Shaping a minibinder for a dihydrodipicolinate synthase family protein

The starting design is an 89-residue helical minibinder that lays its first two helices against a bacterial dihydrodipicolinate synthase family protein. All structures and binding effects here are computed predictions, not laboratory measurements.

Target: MEIENVFKGCIPALMTPCDVKGVPDLDALVAMGKQLINTGMKSVVYCGSMGDWPLLTDEQRQEGVSALIDAGIPVIVGTGAQNTLKASLHSRHALENGATGLMIIPRVLSRGSSPSAQKFHFEAIMEAGKGLPSVIYNSPYYGFETKADLFFKLRKNYPQLVGFKEFGGAKALSYAAENITEKEKELSLVVGVDTQVFHGIVNCGATGVITGIGKCNPGSCD

Starting binder: MSEDVWKKAVERAEKVTNPEDAWAFFLFFLKFIQDNMDFLKEIRKARRKGKRGGRSERLRELDEEVEEIAEELEELIKELDEEQEERRR

Folding the sequences together gives this model.
């Protein structure tokens, strides 16, 4: 079964706008998402930022995802959560509601630094959202680095894993290109750091960019 | 280098802090990246072929275009910085 690789082009990371009391404003969220699509973006990432999803309840996150999807906006759902069970529930909700894909975030709030613990975490998320095109998000800020051997162990059993998002600097992008995404033509390298877009595309062959420059949504909860 | 110009322009853009200006810049920046991604891929192709010779003039043209694009981005950042200072007084 062939999985569509949706991690191409420029993909904005959308933050949750909130009213003066800190309550999410779903109408504003949808309006912002429509504005991004009208600007020429094919999809948005939602709940992918440490400055956003930790400030929301599980219900608020899911209401935002549903509101965007119901408005016809293609949504890639971030899976950041306090534990594997919650990350899996968000992945399942994304699948059941017709999300476009998953941006899979490593386990962040425990000492899940071992490859085995992270492998279990990633597997649970992809199993819950089985069939959704997925990218693993690698960042120095999560305290765990996904290396090629772990990536391909996951890729073997989850063909939905079609990309690797690198938030690190030039060396991290070069590693990902040489050891992961250049190994199979179907895999996308996704640049996560805006200053590295030139290097990522020109030197590393990246096909996508996920950007949330300045965390600049008006009236965001953060 | 064209990469260095790009990096500096993006770093200045990341310092924009006024929310209304930041949203306007975010929309511009997304379109800037989206519109130029195919061009950056063309630079990659030209640089890989240019190592074999015979394409030096094309490579120069592409590098000049990157510099022009980076200058446009820097001009926008400068305008946003000026608007932000006026609002702060």
């Amino acid at each position: 079964m062939e999985i569509e690789n949706v991690f191409k082009g420029c993909i904005p990371a959308l933050m949750t706008p909130c009213d003066v009391k800190g309550v999410p404003d779903l109408d504003a969220l949808v309006a912002m998402g429509k504005q991004l699509i009208n600007t020429g973006m094919k999809s948005v990432v939602y709940c992918g930022s440490m400055g956003d999803w930790p400030l929301l309840t599980d219900e608020q996150r899911q209401e935002g995802v549903s509101a965007l999807i119901d408005a016809g906006i293609p949504v890639i759902v971030g899976t950041g959560a306090q534990n594997t069970l919650k990350a899996s529930l968000h992945s399942r909700h994304a699948l059941e509601n017709g999300a476009t894909g998953l941006m899979i975030i490593p386990r962040v709030l425990s000492r899940g630094s071992s490859p085995s613990a992270q492998k279990f975490h990633f597997e649970a998320i992809m199993e819950a959202g089985k069939g959704l095109p997925s990218v693993i998000y690698n960042s120095p800020y999560y305290g765990f680095e996904t290396k090629a051997d772990l990536f391909f162990k996951l890729r073997k059993n989850y063909p939905q894993l079609v990309g690797f998002k690198e938030f690190g600097g030039a060396k991290a992008l070069s590693y990902a290109a040489e050891n992961i995404t250049e190994k199979e033509k179907e895999l996308s390298l996704v640049v996560g750091v805006d200053t590295q877009v030139f290097h990522g595309i020109v030197n590393c062959g990246a096909t996508g960019v996920i950007t949330g420059i300045g965390k600049c949504n008006p009236g965001s909860c953060d | 280098m064209s990469e260095d110009v790009w990096k500096k322009a993006v770093e200045r853009a990341e310092k924009v802090t006024n929310p209304e200006d930041a949203w306007a810049f975010f929309l511009f920046f997304l379109k800037f990246i989206q519109d130029n991604m195919d061009f950056l891929k063309e630079i990659r192709k030209a640089r890989r072929k240019g190592k074999r010779g015979g394409r030096s003039e094309r490579l120069r043209e592409l590098d000049e275009e990157v510099e022009e694009i980076a200058e446009e981005l820097e001009e926008l950042i400068k305008e946003l910085d000026e608007e932000q200072e006026e609002r702060r007084r």

Binder helix 2 supplies most of the interface, running from W23 beside target Q35 to R44 beside target E182. Helix 1 lies along target D194, T195 and F198, and helix 3 also reaches F198.

Variant 1. Binder E3 rests against target F198 and H199 and hydrogen-bonds to N203. What does E3R do?

Result: The rank is about the same, so it is not kept. Arginine hydrogen-bonds to target H199 instead, perhaps an even trade.

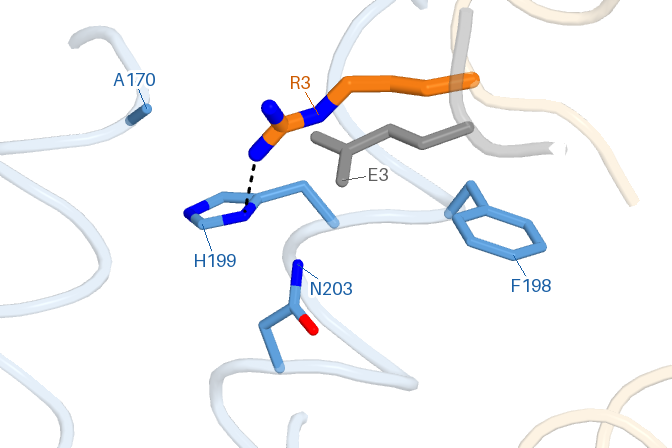
E3R, with the old side chain gray, the new one orange, and target F198, H199 and N203 blue. Each close-up shows one of several predicted models, with close polar atoms joined by dashes; the text goes by what most predictions agree on, which may be fewer bonds.

Variant 2. Binder P19 grazes target C216, while binder F26 meets target P12, G212 and I213. How do P19A and F26Y fare?

Result: They leave the rank essentially unchanged and are set aside. Alanine makes no lasting contact. Tyrosine keeps target I213 and hydrogen-bonds to the backbone of A13, suggesting room for a hydroxyl.

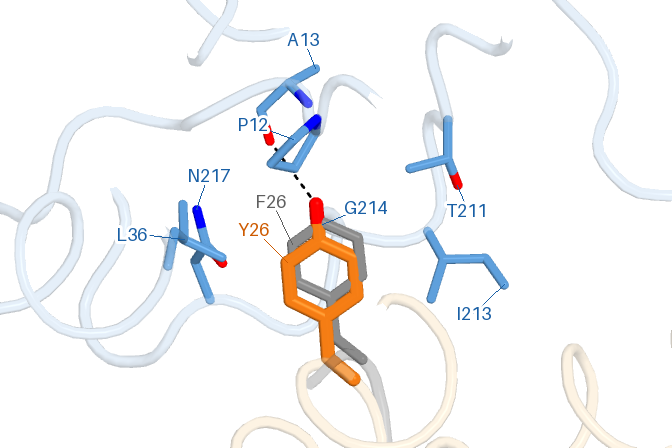
F26Y near target P12, A13, I213 and G214.

Variant 3. Binder W23 lies against target M32, Q35 and L36, hydrogen-bonding to Q35. Binder R44 forms a salt bridge with target E182 and hydrogen bonds to the backbone of V202 and N203. What follows from W23N with R44Q?

Result: The variant ranks worse. Asparagine only brushes the target, and glutamine loses arginine's polar bonds, although binder R48 takes up the salt bridge. Either shortened side chain could be responsible.

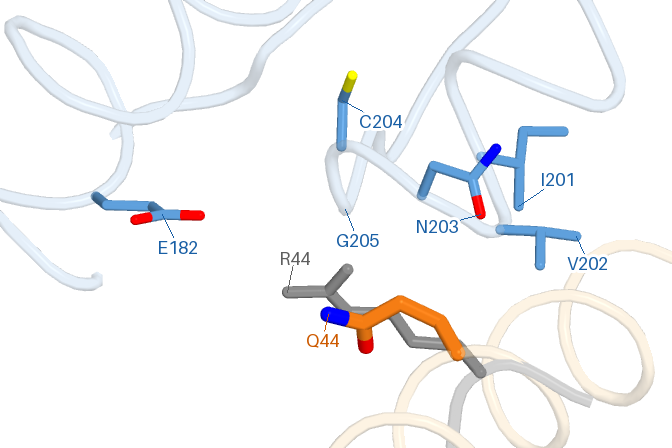
R44Q near target E182, V202 and N203.

Variant 4. Binder Q34 hydrogen-bonds to the target backbone at C10 and G40, as binder R44 does at target V202 and N203. How does Q34L with R44T compare?

Result: It is far inferior by the score. The binder cannot be placed reliably, so its new contacts are unknown. Removing two polar anchors together is a plausible cause.

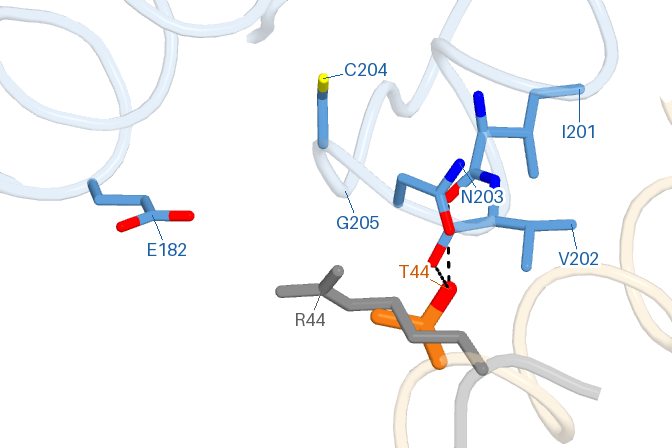
R44T with target E182, V202 and N203.

Variant 5. Binder L40 sits on target F198, I201 and V202. What happens with L40Y?

Result: It ranks about level, and leucine stays. Tyrosine touches the same residues, so this hydrophobic patch seems to accept a ring without rewarding it.

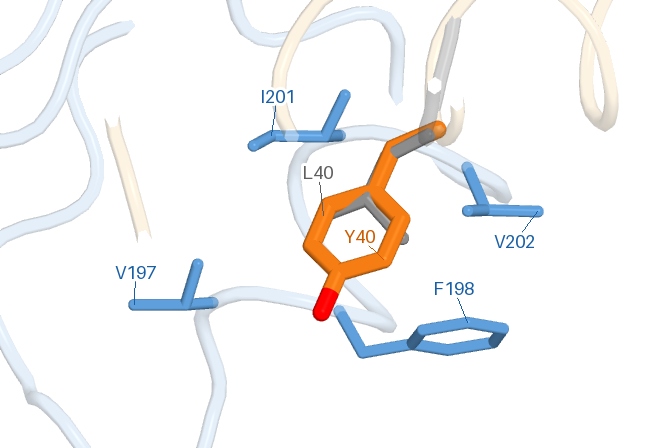
L40Y beside target F198, I201 and V202.

Variant 6. Binder K41, in helix 2, only skims target I201, A206 and T207. What is the effect of K41L?

Result: It ranks better and becomes the best design so far. Leucine settles against target I201 and G205, probably extending the hydrophobic face of the helix where a charged tip offered little.

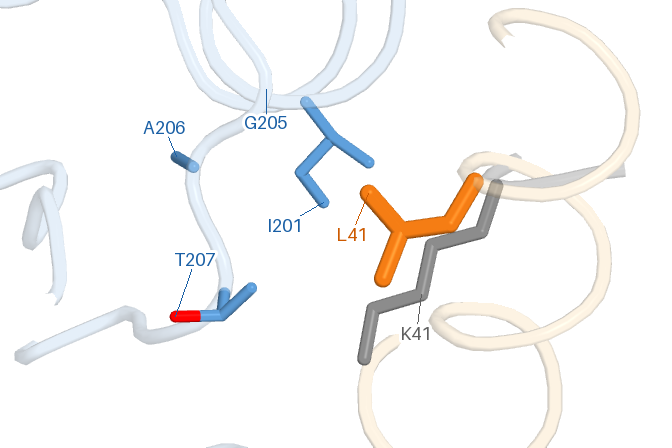
K41L beside target I201, G205, A206 and T207.

Variant 7. Binder A22, early in helix 2, lightly contacts target G214 and C216. How does A22I fare?

Result: It is expected to be a weaker binder. Isoleucine rests on target C216, while binder L41 loses target G205. The extra bulk may nudge the helix, though the contacts give no clear explanation.

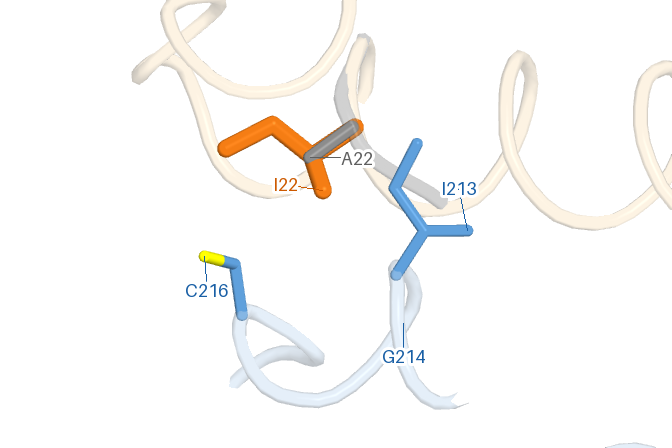
A22I near target I213, G214 and C216.

Variant 8. Binder S2 touches target F198, and binder F29 lies against target D194, T211 and I213. What do S2A and F29Y do together?

Result: The pair is superior by the score, and both are carried forward. Alanine keeps target F198. Tyrosine retains the ring's contacts and adds hydrogen bonds to the side chain and backbone of target D194. These may explain the gain, but neither substitution is tested alone.

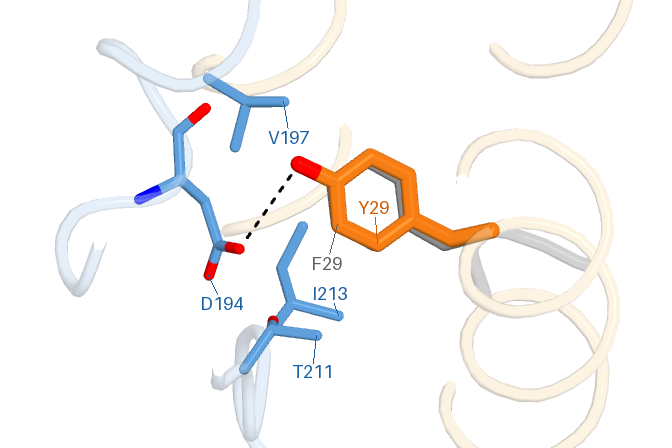
F29Y among target D194, T211 and I213.

Variant 9. Binder K7 meets target T195, and binder L30 nestles against target C10, P12 and M41. Where does K7E with L30M rank?

Result: About level with the best design so far, so neither is adopted. Both new side chains keep the same partners, suggesting tolerance for a reversed charge and for a more flexible hydrophobic chain.

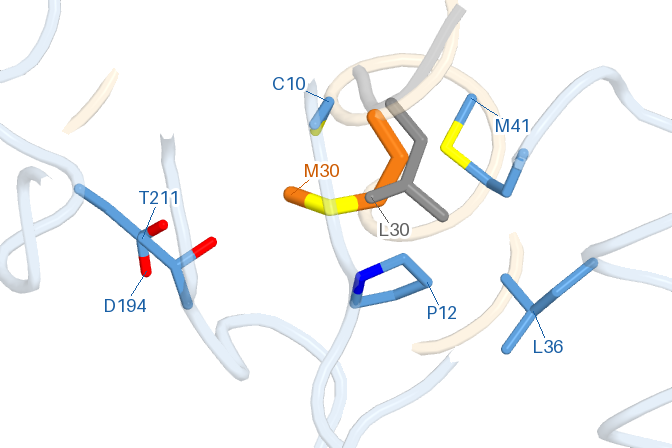
L30M among target C10, P12 and M41.

Variant 10. Binder E14 touches target I213 and lies near D194, while binder V66 contacts target F198. What comes of E14Q with V66L?

Result: This variant is expected to be a stronger binder, and both substitutions are kept. Glutamine still meets target I213, and leucine still meets F198. Neutralizing the glutamate probably eases repulsion from target D194, and leucine may fit the aromatic ring better, but their shares cannot be separated.

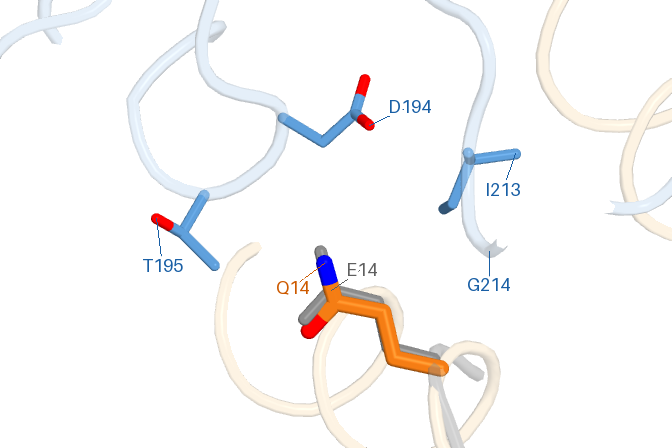
E14Q near target D194 and I213.

Variant 11. Binder A22 contacts target C216, and binder R44 still bonds to target E182, V202 and N203. How does A22I do alongside R44H?

Result: The combination ranks worse. Isoleucine finds no stable partner. Histidine keeps the backbone bond to target V202 but loses the bonds to N203 and E182, the latter passing to binder R48. Since A22I ranks worse alone, histidine's part is uncertain.

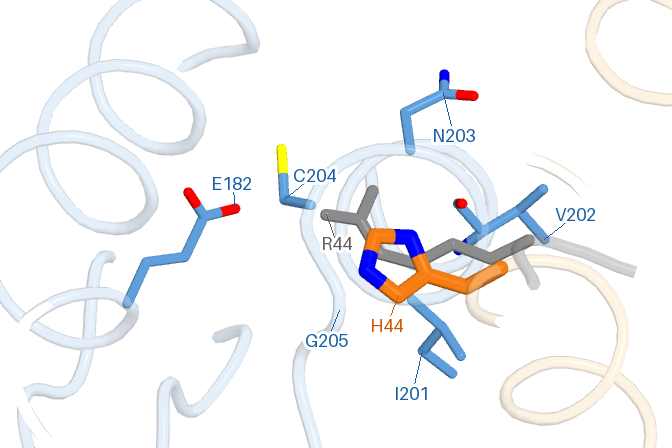
R44H near target E182, V202 and N203.

Variant 12. Binder W6 covers target V197 and F198, and binder F26 now sits among target P12, L36, T211, G212, I213 and C216. What do W6I and F26I bring?

Result: The design ranks far worse. Binder I6 scarcely reaches target F198, and binder I26 meets only target I213 and G214. Isoleucine is hydrophobic too, but apparently cannot replace a broad ring at one or both sites.

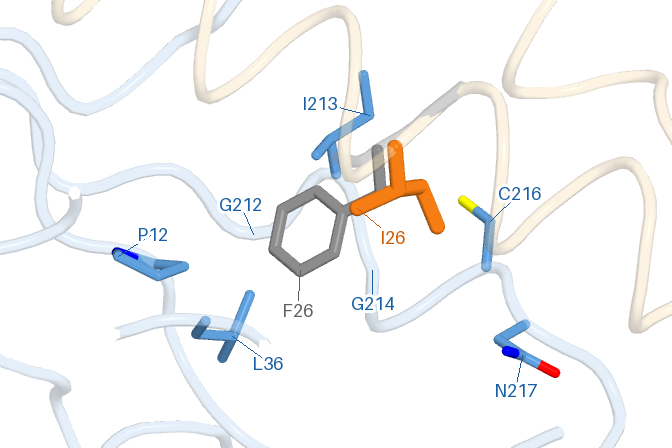
F26I with target P12, L36, I213 and G214.

Variant 13. Binder E11 grazes target T195, and binder L66 leans on target F198. What is the outcome of E11H with L66D?

Result: The variant is inferior by the score. Histidine gains contact with target T195, while aspartate nearly loses F198. A short, charged side chain beside a nonpolar ring is the likelier culprit, though it is not isolated.

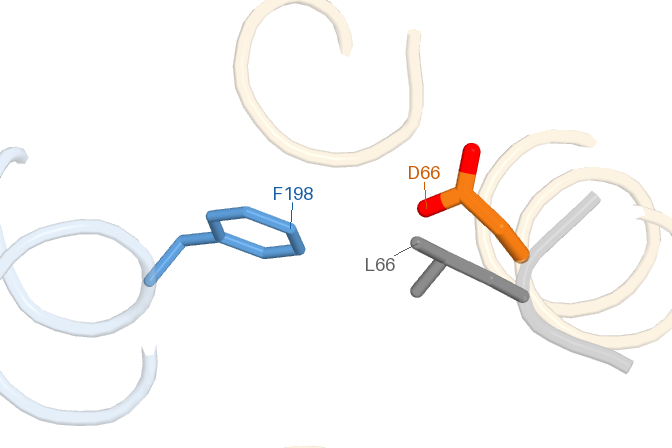
L66D beside target F198.

Variant 14. Binder P19 brushes target C216 and P218, while binder R44 holds target E182 and the nearby backbone. How do P19R and R44T compare?

Result: They are expected to give a much weaker binder. The new arginine only skims the target. Threonine hydrogen-bonds to the target backbone at I201 and V202, but the salt bridge disappears, as does binder Y29's bond to target D194. Both R44T variants fall sharply, which casts suspicion on that substitution without isolating it.

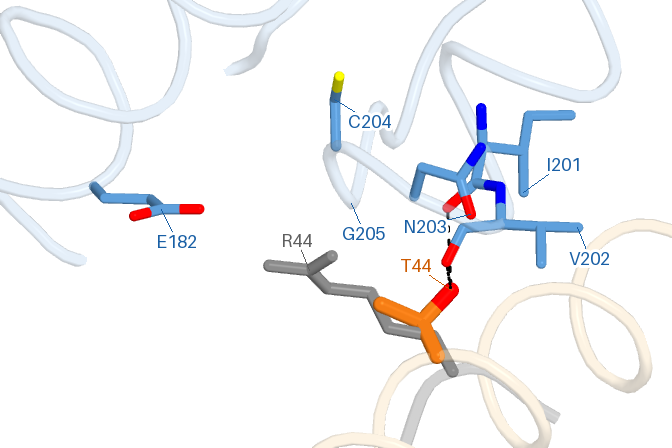
R44T near target E182, I201 and V202.

Variant 15. Binder A13, in helix 1, lightly touches target I213, and binder I43 just reaches target V202. What happens with A13P and I43M?

Result: The pair ranks worse. Neither new residue holds a contact, the binder shifts, and its W6 leaves target V197 and F198. Proline lacks the backbone hydrogen-bond donor a helix uses, so it may distort helix 1.

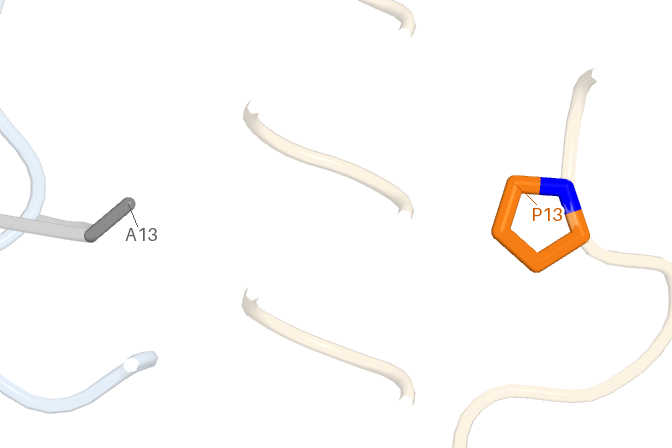
A13P, with the old binder overlaid on the new pose.

The best design overall is variant 10, which carries S2A, E14Q, F29Y, K41L and V66L. It ranks far better than the start, and its interface is predicted with confidence.

Final binder: MAEDVWKKAVERAQKVTNPEDAWAFFLFYLKFIQDNMDFLLEIRKARRKGKRGGRSERLRELDEELEEIAEELEELIKELDEEQEERRR

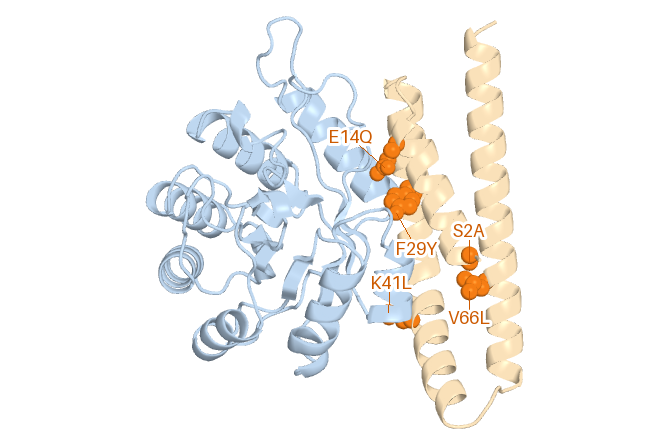
The final complex, with the target pale blue, the binder pale orange, and side chains that differ from the start as orange spheres.

Against this target, the predictions favor a long hydrophobic face on binder helix 2, built from W23, F26, L30, I33, M37 and L40 and extended by L41, the only gain traced to a single substitution. They favor aromatic rings at binder positions 6 and 26, and a nonpolar residue at 66 against target F198. The preferred polar contacts join binder Y29 to target D194, binder Q34 to the target C10 backbone, and binder R44 to target E182 and the nearby backbone, with a neutral residue at binder position 14.

They disfavor isoleucine at binder position 22. On the less certain evidence of paired substitutions, they also argue against shrinking the binder's aromatic anchors, replacing its R44, placing an acid at 66 or putting proline within helix 1.